Engineer: The target is a DUF5606 domain-containing protein from Bacteroidales, possibly just one domain of it: MLKTILSVSGKPGLFRLVSNAKNMVIVESLTDKRRLPIYARDKVVSLGDIAMYTDEGEVPLSEVLTKIQVKENGAQASVATNSKPDVLKKYFAEILPTYDRDRVYDTDIKKLISWYNLLSAAGIAFASEEEAATPEVNEEAPVAEVAAKEEEAPQEEKPKRKPRAKKEDK

The starting binder is a nanobody: EVKLVESGGGLVQPGGSLRLSCAASGFRGGSTNMGWYRQTPGKQRDLVADINIFGLDNYGDSVKGRFTISRDNTKNTVYLQMNSLKPEDTAVYYCAAAVKMDLDYTYWGQGTQVTVSS

Co-folded model of the target and the binder:
Amino acid sequence: MLKTILSVSGKPGLFRLVSNAKNMVIVESLTDKRRLPIYARDKVVSLGDIAMYTDEGEVPLSEVLTKIQVKENGAQASVATNSKPDVLKKYFAEILPTYDRDRVYDTDIKKLISWYNLLSAAGIAFASEEEAATPEVNEEAPVAEVAAKEEEAPQEEKPKRKPRAKKEDK
Amino acid sequence: EVKLVESGGGLVQPGGSLRLSCAASGFRGGSTNMGWYRQTPGKQRDLVADINIFGLDNYGDSVKGRFTISRDNTKNTVYLQMNSLKPEDTAVYYCAAAVKMDLDYTYWGQGTQVTVSS
Repeated sequence: MLKTILSVSGKPGLFRLVSNAKNMVIVESLTDKRRLPIYARDKVVSLGDIAMYTDEGEVPLSEVLTKIQVKENGAQASVATNSKPDVLKKYFAEILPTYDRDRVYDTDIKKLISWYNLLSAAGIAFASEEEAATPEVNEEAPVAEVAAKEEEAPQEEKPKRKPRAKKEDK
Repeated sequence: EVKLVESGGGLVQPGGSLRLSCAASGFRGGSTNMGWYRQTPGKQRDLVADINIFGLDNYGDSVKGRFTISRDNTKNTVYLQMNSLKPEDTAVYYCAAAVKMDLDYTYWGQGTQVTVSS
């Protein structure tokens, strides 16, 4: 869900929304799991709201990240973020051939690749929140459907219960 | 193409009120950082108010308590309610947006004139 993943001006990496408070928001770094406050003066964007320019309009960031994922077969990106601009441009042209060369800068491509690597390492899905939910709506059962036999995930928990603790007020 | 269109400016008496609107188009929509700046001739643009994607609002010192920024997240529209207007509030008011991966304000409207005068 990219809607809950945030980029904060002046702070490297990506953050997950944790909680809202009266005059701040608490976020957690995807990289080191540290939490920090975000205040009104901080500029923040949700990755779910970002799009990349093309000659024919804008393409959602989630779609671009999915194209990278397909190209890389789910692995880390094959291009280093510190590559020369020509290398980055050639790589991105394979991902999104119609990208607007005048509006998409090399630094945008670097940032996009870095974000893909971070999100992939954190196991974050790229699909929009609607599409992540709706494709399985046609089945009543949760999909953990058979392509991956679901008999593995939940069986580890034998009927385990905590004994009810008595109140001890001393 | 990104466009910001301001409206709601005009002439008002001291102590009066105005409500400015800024409609944004050409974005993907949804939450982005938006704000209002103002400028008098020969001076830099000064922050009036801005609002981040969480709805946290920030104000310039001279307008705190008198102005309120708000947004309609479904329309990429931001509003500035200006109360208790003073002659020193006379300026051209600009809408600004930070879009894309670049979080600096990179898009500006054409401006709307606010004149506070008896």

Where do they meet?

Analyst: The structures, like every gain, loss and neutral result described here, are computational estimates rather than measurements. Numbering is sequential along each chain, with no antibody scheme. In CDR2, binder I53, F54 and L56 cover a largely hydrophobic surface that includes target L6, L17, M24, V25, Y39, V44 and V45. In CDR3, binder M101 lies against target I50, D108, K111, L112 and W115. Binder N33, L103 and Y105 gather around target K43.

Engineer: How does L56D in CDR2 fare?

Analyst: It ranks worse than the start, which remains the reference, meaning the best design so far. Binder L56 rests against target N23, M24, Y39 and A40, whereas the aspartate variant cannot be placed reliably. A short, charged side chain probably loses that packing and is costly to shield from water.

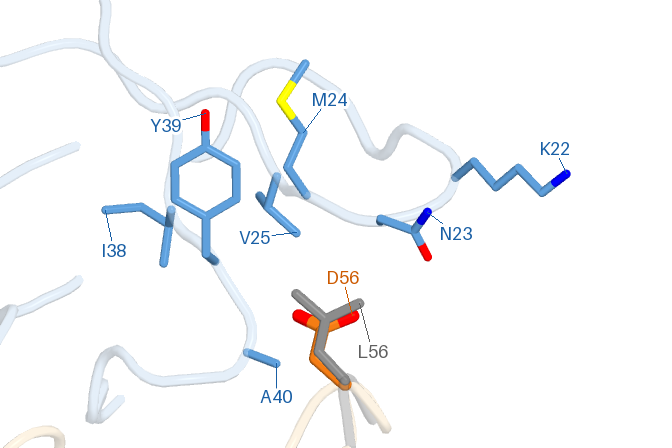
Binder L56D overlaid on the earlier pose near target N23, M24, Y39 and A40, with the old side chain gray, the new one orange and target residues blue. Throughout, dashed lines are the polar contacts of just the one model drawn; the text counts only contacts that most of the models share.

Engineer: What about F54I in the same loop?

Analyst: The calculation disfavors it. Binder F54 contacts L6, L17, V25 and V44 on the target's strands, and with isoleucine no dependable pose emerges. Both side chains are hydrophobic, which suggests that the ring's size and shape matter for spanning this patch.

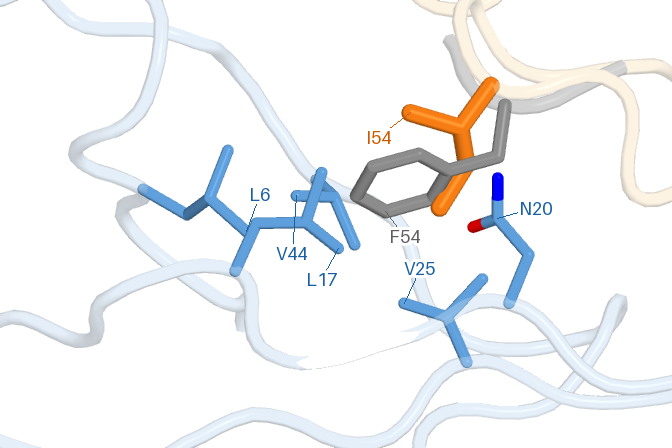
Binder F54I overlaid on the earlier pose, with target L6, L17, V25 and V44.

Engineer: And next door, I53W?

Analyst: That edit is predicted to be deleterious. Binder I53 sits on target V44 and V45, while the tryptophan variant's placement is uncertain. The rigid indole may be too bulky to fit against those valines.

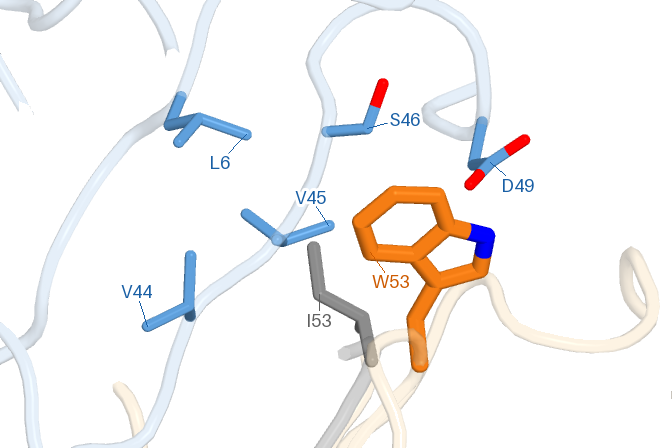
Binder I53W overlaid on the earlier pose, with target V44, V45, S46 and D49.

Engineer: What does N52L do, also in CDR2?

Analyst: It ranks about level with the reference and is not kept. Binder N52 only brushes target Y39, A40 and D42, and leucine grazes just A40. The binder shifts, gaining hydrogen bonds to target A51, Y53 and E58, but its N33 leaves target K43 and V44, and its F54 also leaves V44. These changes may offset one another.

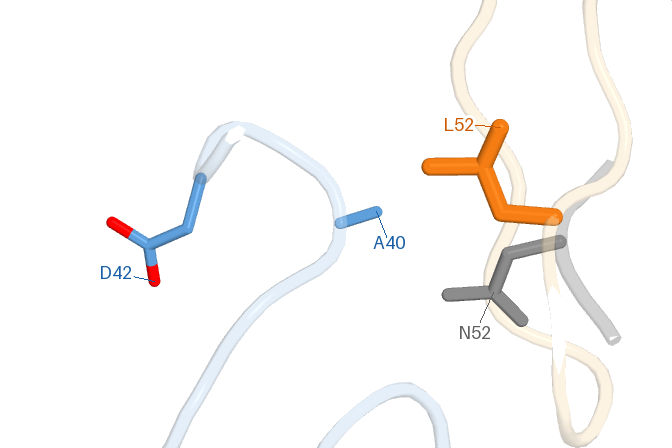
Binder N52L near target A40 and D42, with the old binder overlaid on the new pose.

Engineer: Suppose G30K in CDR1 comes together with L56F.

Analyst: The modelled interface deteriorates. Binder G30 has only a glancing contact with target D49, and L56 fits the patch around target M24 and Y39. The variant has no trustworthy pose. Lysine could restrict the loop, or phenylalanine could crowd the patch, but this trial cannot separate them.

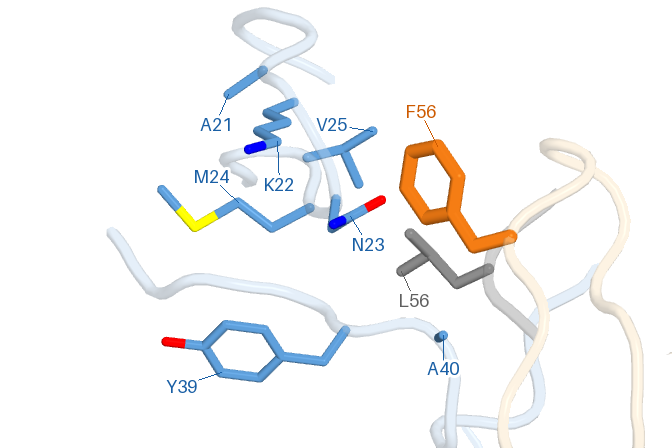
Binder L56F with target N23, M24, Y39 and A40.

Engineer: Moving to CDR3, what happens with T106Y?

Analyst: It ranks far better and becomes the reference. The threonine has no consistent partner, whereas tyrosine hydrogen-bonds to target K43 and lies against K43 and R161. As the pose adjusts, binder K100 gains a hydrogen bond to the backbone of target D49, and binder L103 reaches target V44. Tyrosine plausibly suits this basic spot because its ring can meet long side chains while it also makes a polar contact.

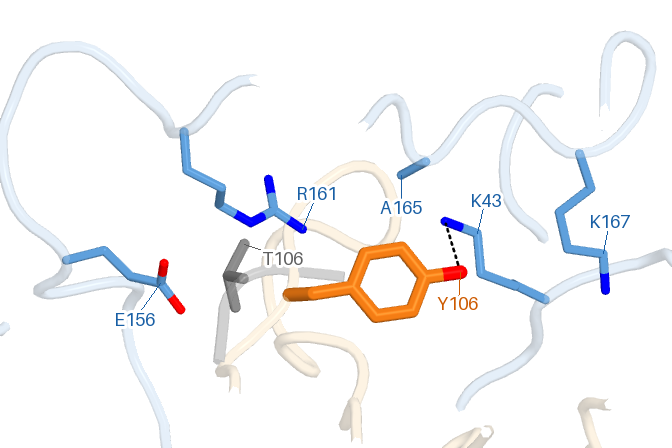
Binder T106Y near target K43 and R161, with the old binder overlaid on the new pose.

Engineer: With Y106 in place, how does F27E in CDR1 compare?

Analyst: It is predicted to be neutral, so F27 stays. The phenylalanine has no lasting target contact, and glutamate only skims target Y53 and E58. A shift lets binder N33 hydrogen-bond to the backbone of target D42, with no evident benefit. Position 27 appears peripheral.

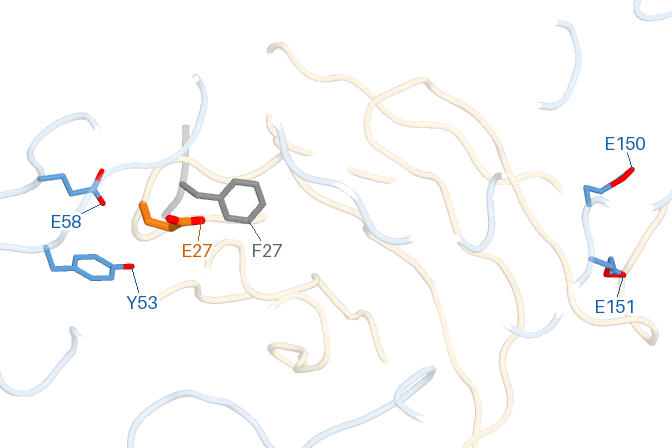
Binder F27E with target Y53, E58, E150 and E151.

Engineer: What about D102Y with Y107K, both in CDR3?

Analyst: The pair ranks far worse. Binder D102 hardly meets target K111, while Y102, in a shifted pose, hydrogen-bonds to target T107 and D108 and packs against D108. Neither tyrosine nor lysine at binder position 107 engages the target steadily. The contacts do not explain the decline, and neither edit can be singled out.

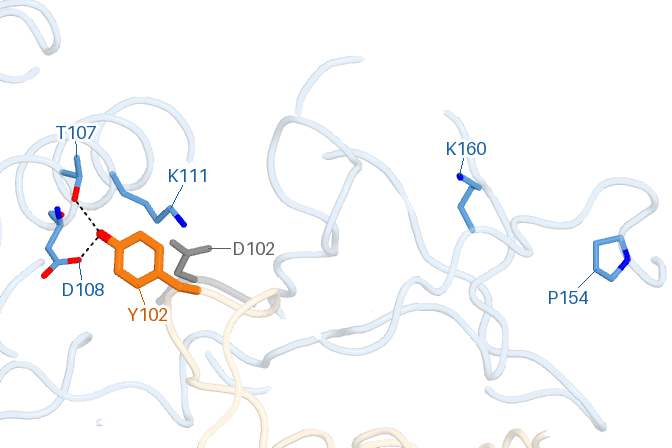
Binder D102Y with target T107, D108 and K111.

Engineer: And L56D combined with D102E?

Analyst: This is strongly disfavored by the calculation. The reference has binder L56 on the target's M24 and Y39 patch and binder D102 just within reach of target K111, but the variant has no reliable placement. L56D alone is deleterious in the starting design's model, making it the likelier cause, though D102E is not tested separately.

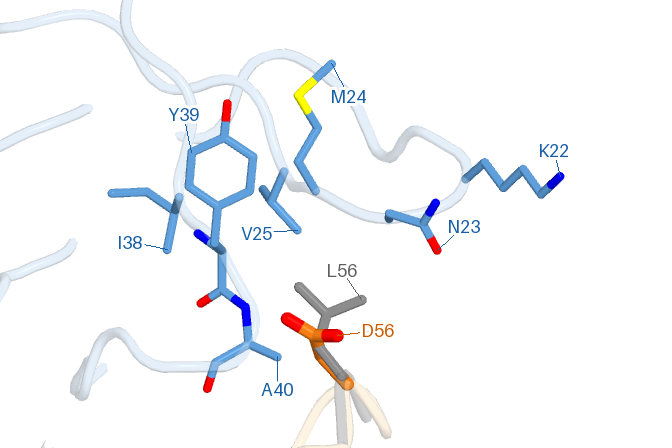
Binder L56D overlaid on the earlier pose, with target N23, M24, Y39 and A40.

Engineer: How do V99R and Y107F in CDR3 fare together?

Analyst: The modelled interface improves, and both edits join T106Y in the reference. Binder V99 has no regular partner, but arginine forms a salt bridge with target D108, lies against target Y105 and hydrogen-bonds to the backbone of target R103. The pose moves, and binder D104 gains a salt bridge with target K43. Binder position 107 makes no steady contact before or after. Arginine's reach and charge are a plausible explanation, but the credit belongs to the pair.

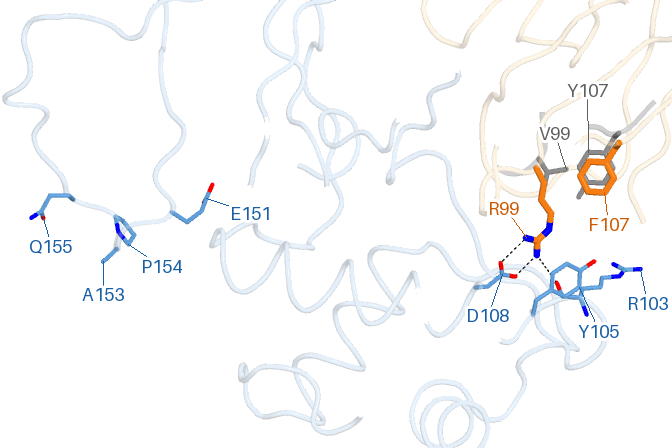
Binder V99R and Y107F with target R103, Y105, D108 and P154.

Engineer: What follows from R28W in CDR1 plus M101H in CDR3?

Analyst: The modelled interface deteriorates sharply. Binder R28 lies against target Y53 and E58, near the like charge of target R103; tryptophan instead contacts target I50 and D108. Binder M101 packs against target I50, D108, K111 and W115, while histidine keeps only the D108 packing and the backbone hydrogen bond to K111. The shifted binder also loses contacts through R99, K100 and D104. Losing methionine's flexible, nonpolar fit may matter, although either edit could drive the rearrangement.

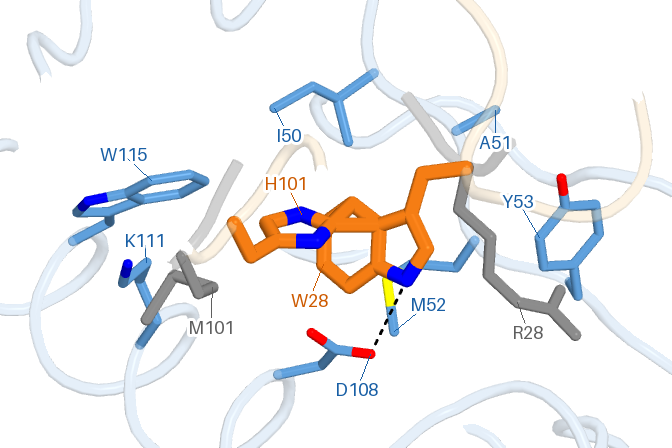
Binder R28W and M101H near target I50, Y53, D108, K111 and W115, with the old binder overlaid on the new pose.

Engineer: What about K100G in CDR3?

Analyst: It ranks worse. Binder K100 lies along target V45 and I50 and hydrogen-bonds to the backbone of D49, whereas glycine scarcely reaches target V45, I50 and W115. In the altered pose, binder S31 meets target D49 and binder M101 meets target M52. That apparently cannot replace lysine's long hydrocarbon stem and polar tip.

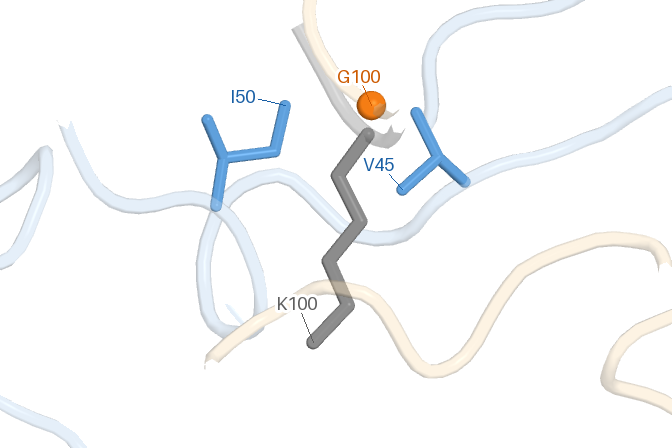
Binder K100G near target V45 and I50, with the old binder overlaid on the new pose.

Engineer: Back in CDR2, how does I53M compare?

Analyst: The ranking is essentially unchanged, and I53 stays. Methionine preserves the packing against target V44 and V45 and adds S46, while a shift breaks the backbone hydrogen bond between binder G30 and target D49. A flexible hydrophobic chain seems to fit where tryptophan does not.

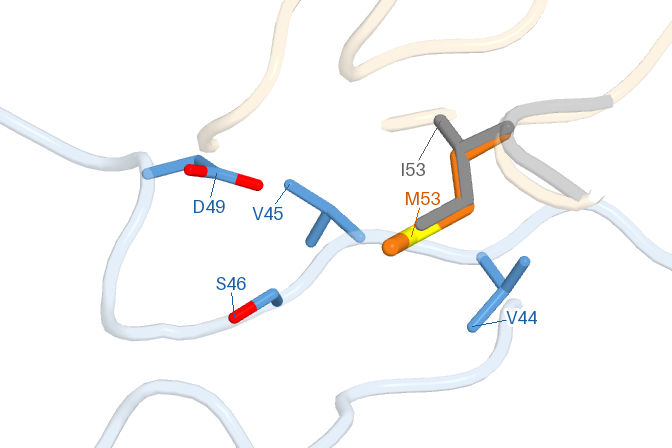
Binder I53M near target V44, V45 and S46, with the old binder overlaid on the new pose.

Engineer: And I53Q together with N33F in CDR1?

Analyst: They are predicted to be strongly deleterious. At binder position 33, phenylalanine still meets target K43 but loses asparagine's hydrogen bond to the V44 backbone. Glutamine keeps little of isoleucine's contact with target V44 and V45. The binder moves, and despite gains such as a salt bridge from its D50 to target K43, its F54 leaves target L17 and its L56 leaves target M24. Both edits plausibly mismatch this strand, with its polar backbone and nonpolar side chains, but their shares are unknown.

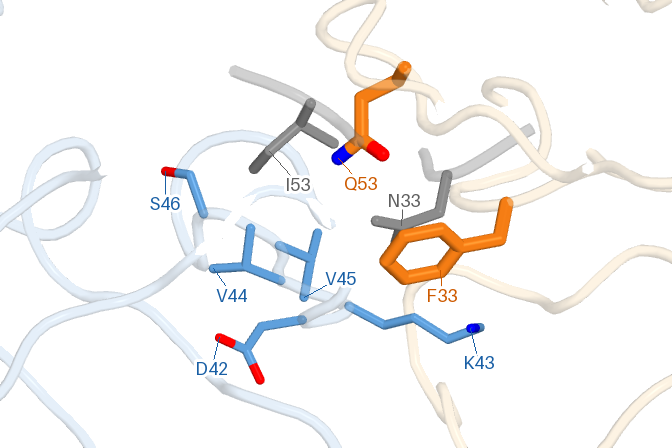
Binder I53Q and N33F with target K43, V44 and V45.

Engineer: What does G29V do in CDR1?

Analyst: The calculation favors it, and it enters the reference. Binder G29 hydrogen-bonds through its backbone to target E58, while valine has no persistent partner. With the shift, binder S31 settles against target D49, as binder R28 leaves target E58 and binder G30 loses its backbone bond to D49. These contacts do not readily explain the gain; valine may help by limiting the loop's flexibility.

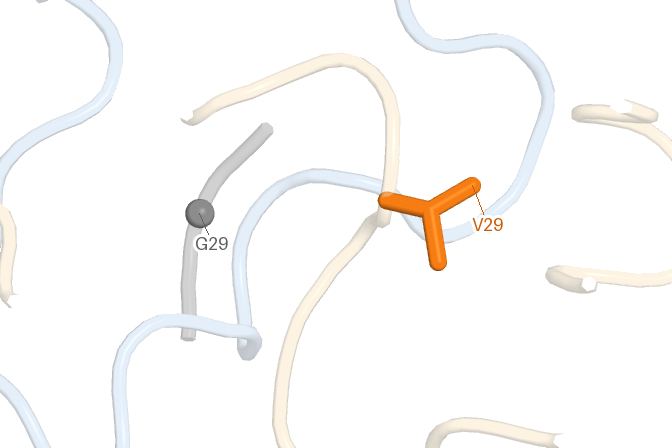
Binder G29V, with the old binder overlaid on the new pose and no target residue close enough to draw.

Engineer: How about Y105E in the binder's CDR3?

Analyst: The predicted effect is neutral, so the edit is not carried forward. The tyrosine rests against target P163, while glutamate, in a shifted pose, only brushes the target's own Y105. The proline contact seems dispensable.

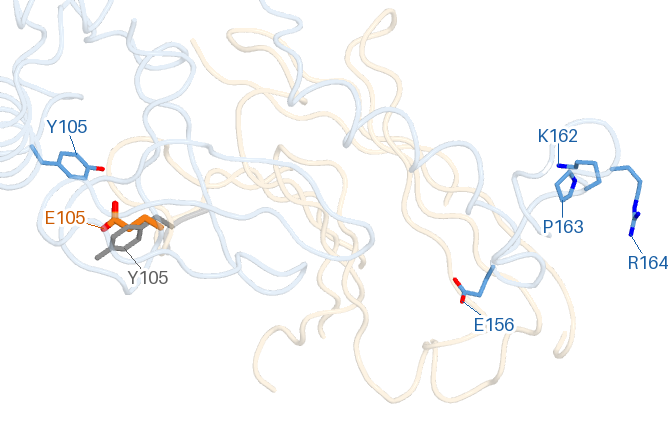
Binder Y105E with target Y105, E156, P163 and R164.

Engineer: Which design ranks best overall?

Analyst: The one carrying G29V, V99R, T106Y and Y107F, which ranks far better than the start and has a confidently predicted interface: EVKLVESGGGLVQPGGSLRLSCAASGFRVGSTNMGWYRQTPGKQRDLVADINIFGLDNYGDSVKGRFTISRDNTKNTVYLQMNSLKPEDTAVYYCAAARKMDLDYYFWGQGTQVTVSS

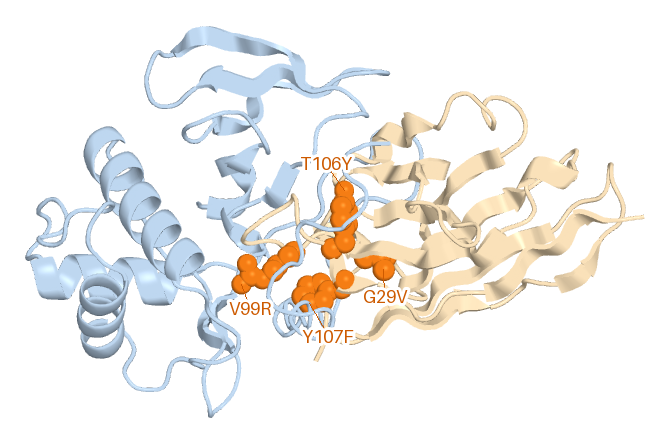
The whole final complex, with the target pale blue, the binder pale orange and side chains that differ from the start as orange spheres.

Engineer: So what does this target want from a binder?

Analyst: The predictions favor well-fitted hydrophobic side chains in CDR2: isoleucine or methionine at 53 against target V44 and V45, phenylalanine at 54 across the strand patch, and leucine at 56 beside target M24 and Y39. Binder N33 adds a hydrogen bond to the strand's backbone.

In CDR3, they favor tyrosine at 106 against target K43, the clearest gain from a single edit, and lysine at 100 along target V45 and I50. Binder R99 opposite target D108, introduced with F107, and binder M101 beside target W115 also look useful, though that evidence comes from paired edits. In CDR1, valine at 29 is favored, perhaps indirectly. Contacts with the target's highly charged C-terminal stretch vary between models and deserve less weight.

The predictions argue against aspartate at binder position 56, isoleucine at 54, tryptophan at 53 and glycine at 100. They also disfavor the paired edits that put polar side chains at 53 or 101, where new contacts elsewhere come with a loss of hydrophobic packing.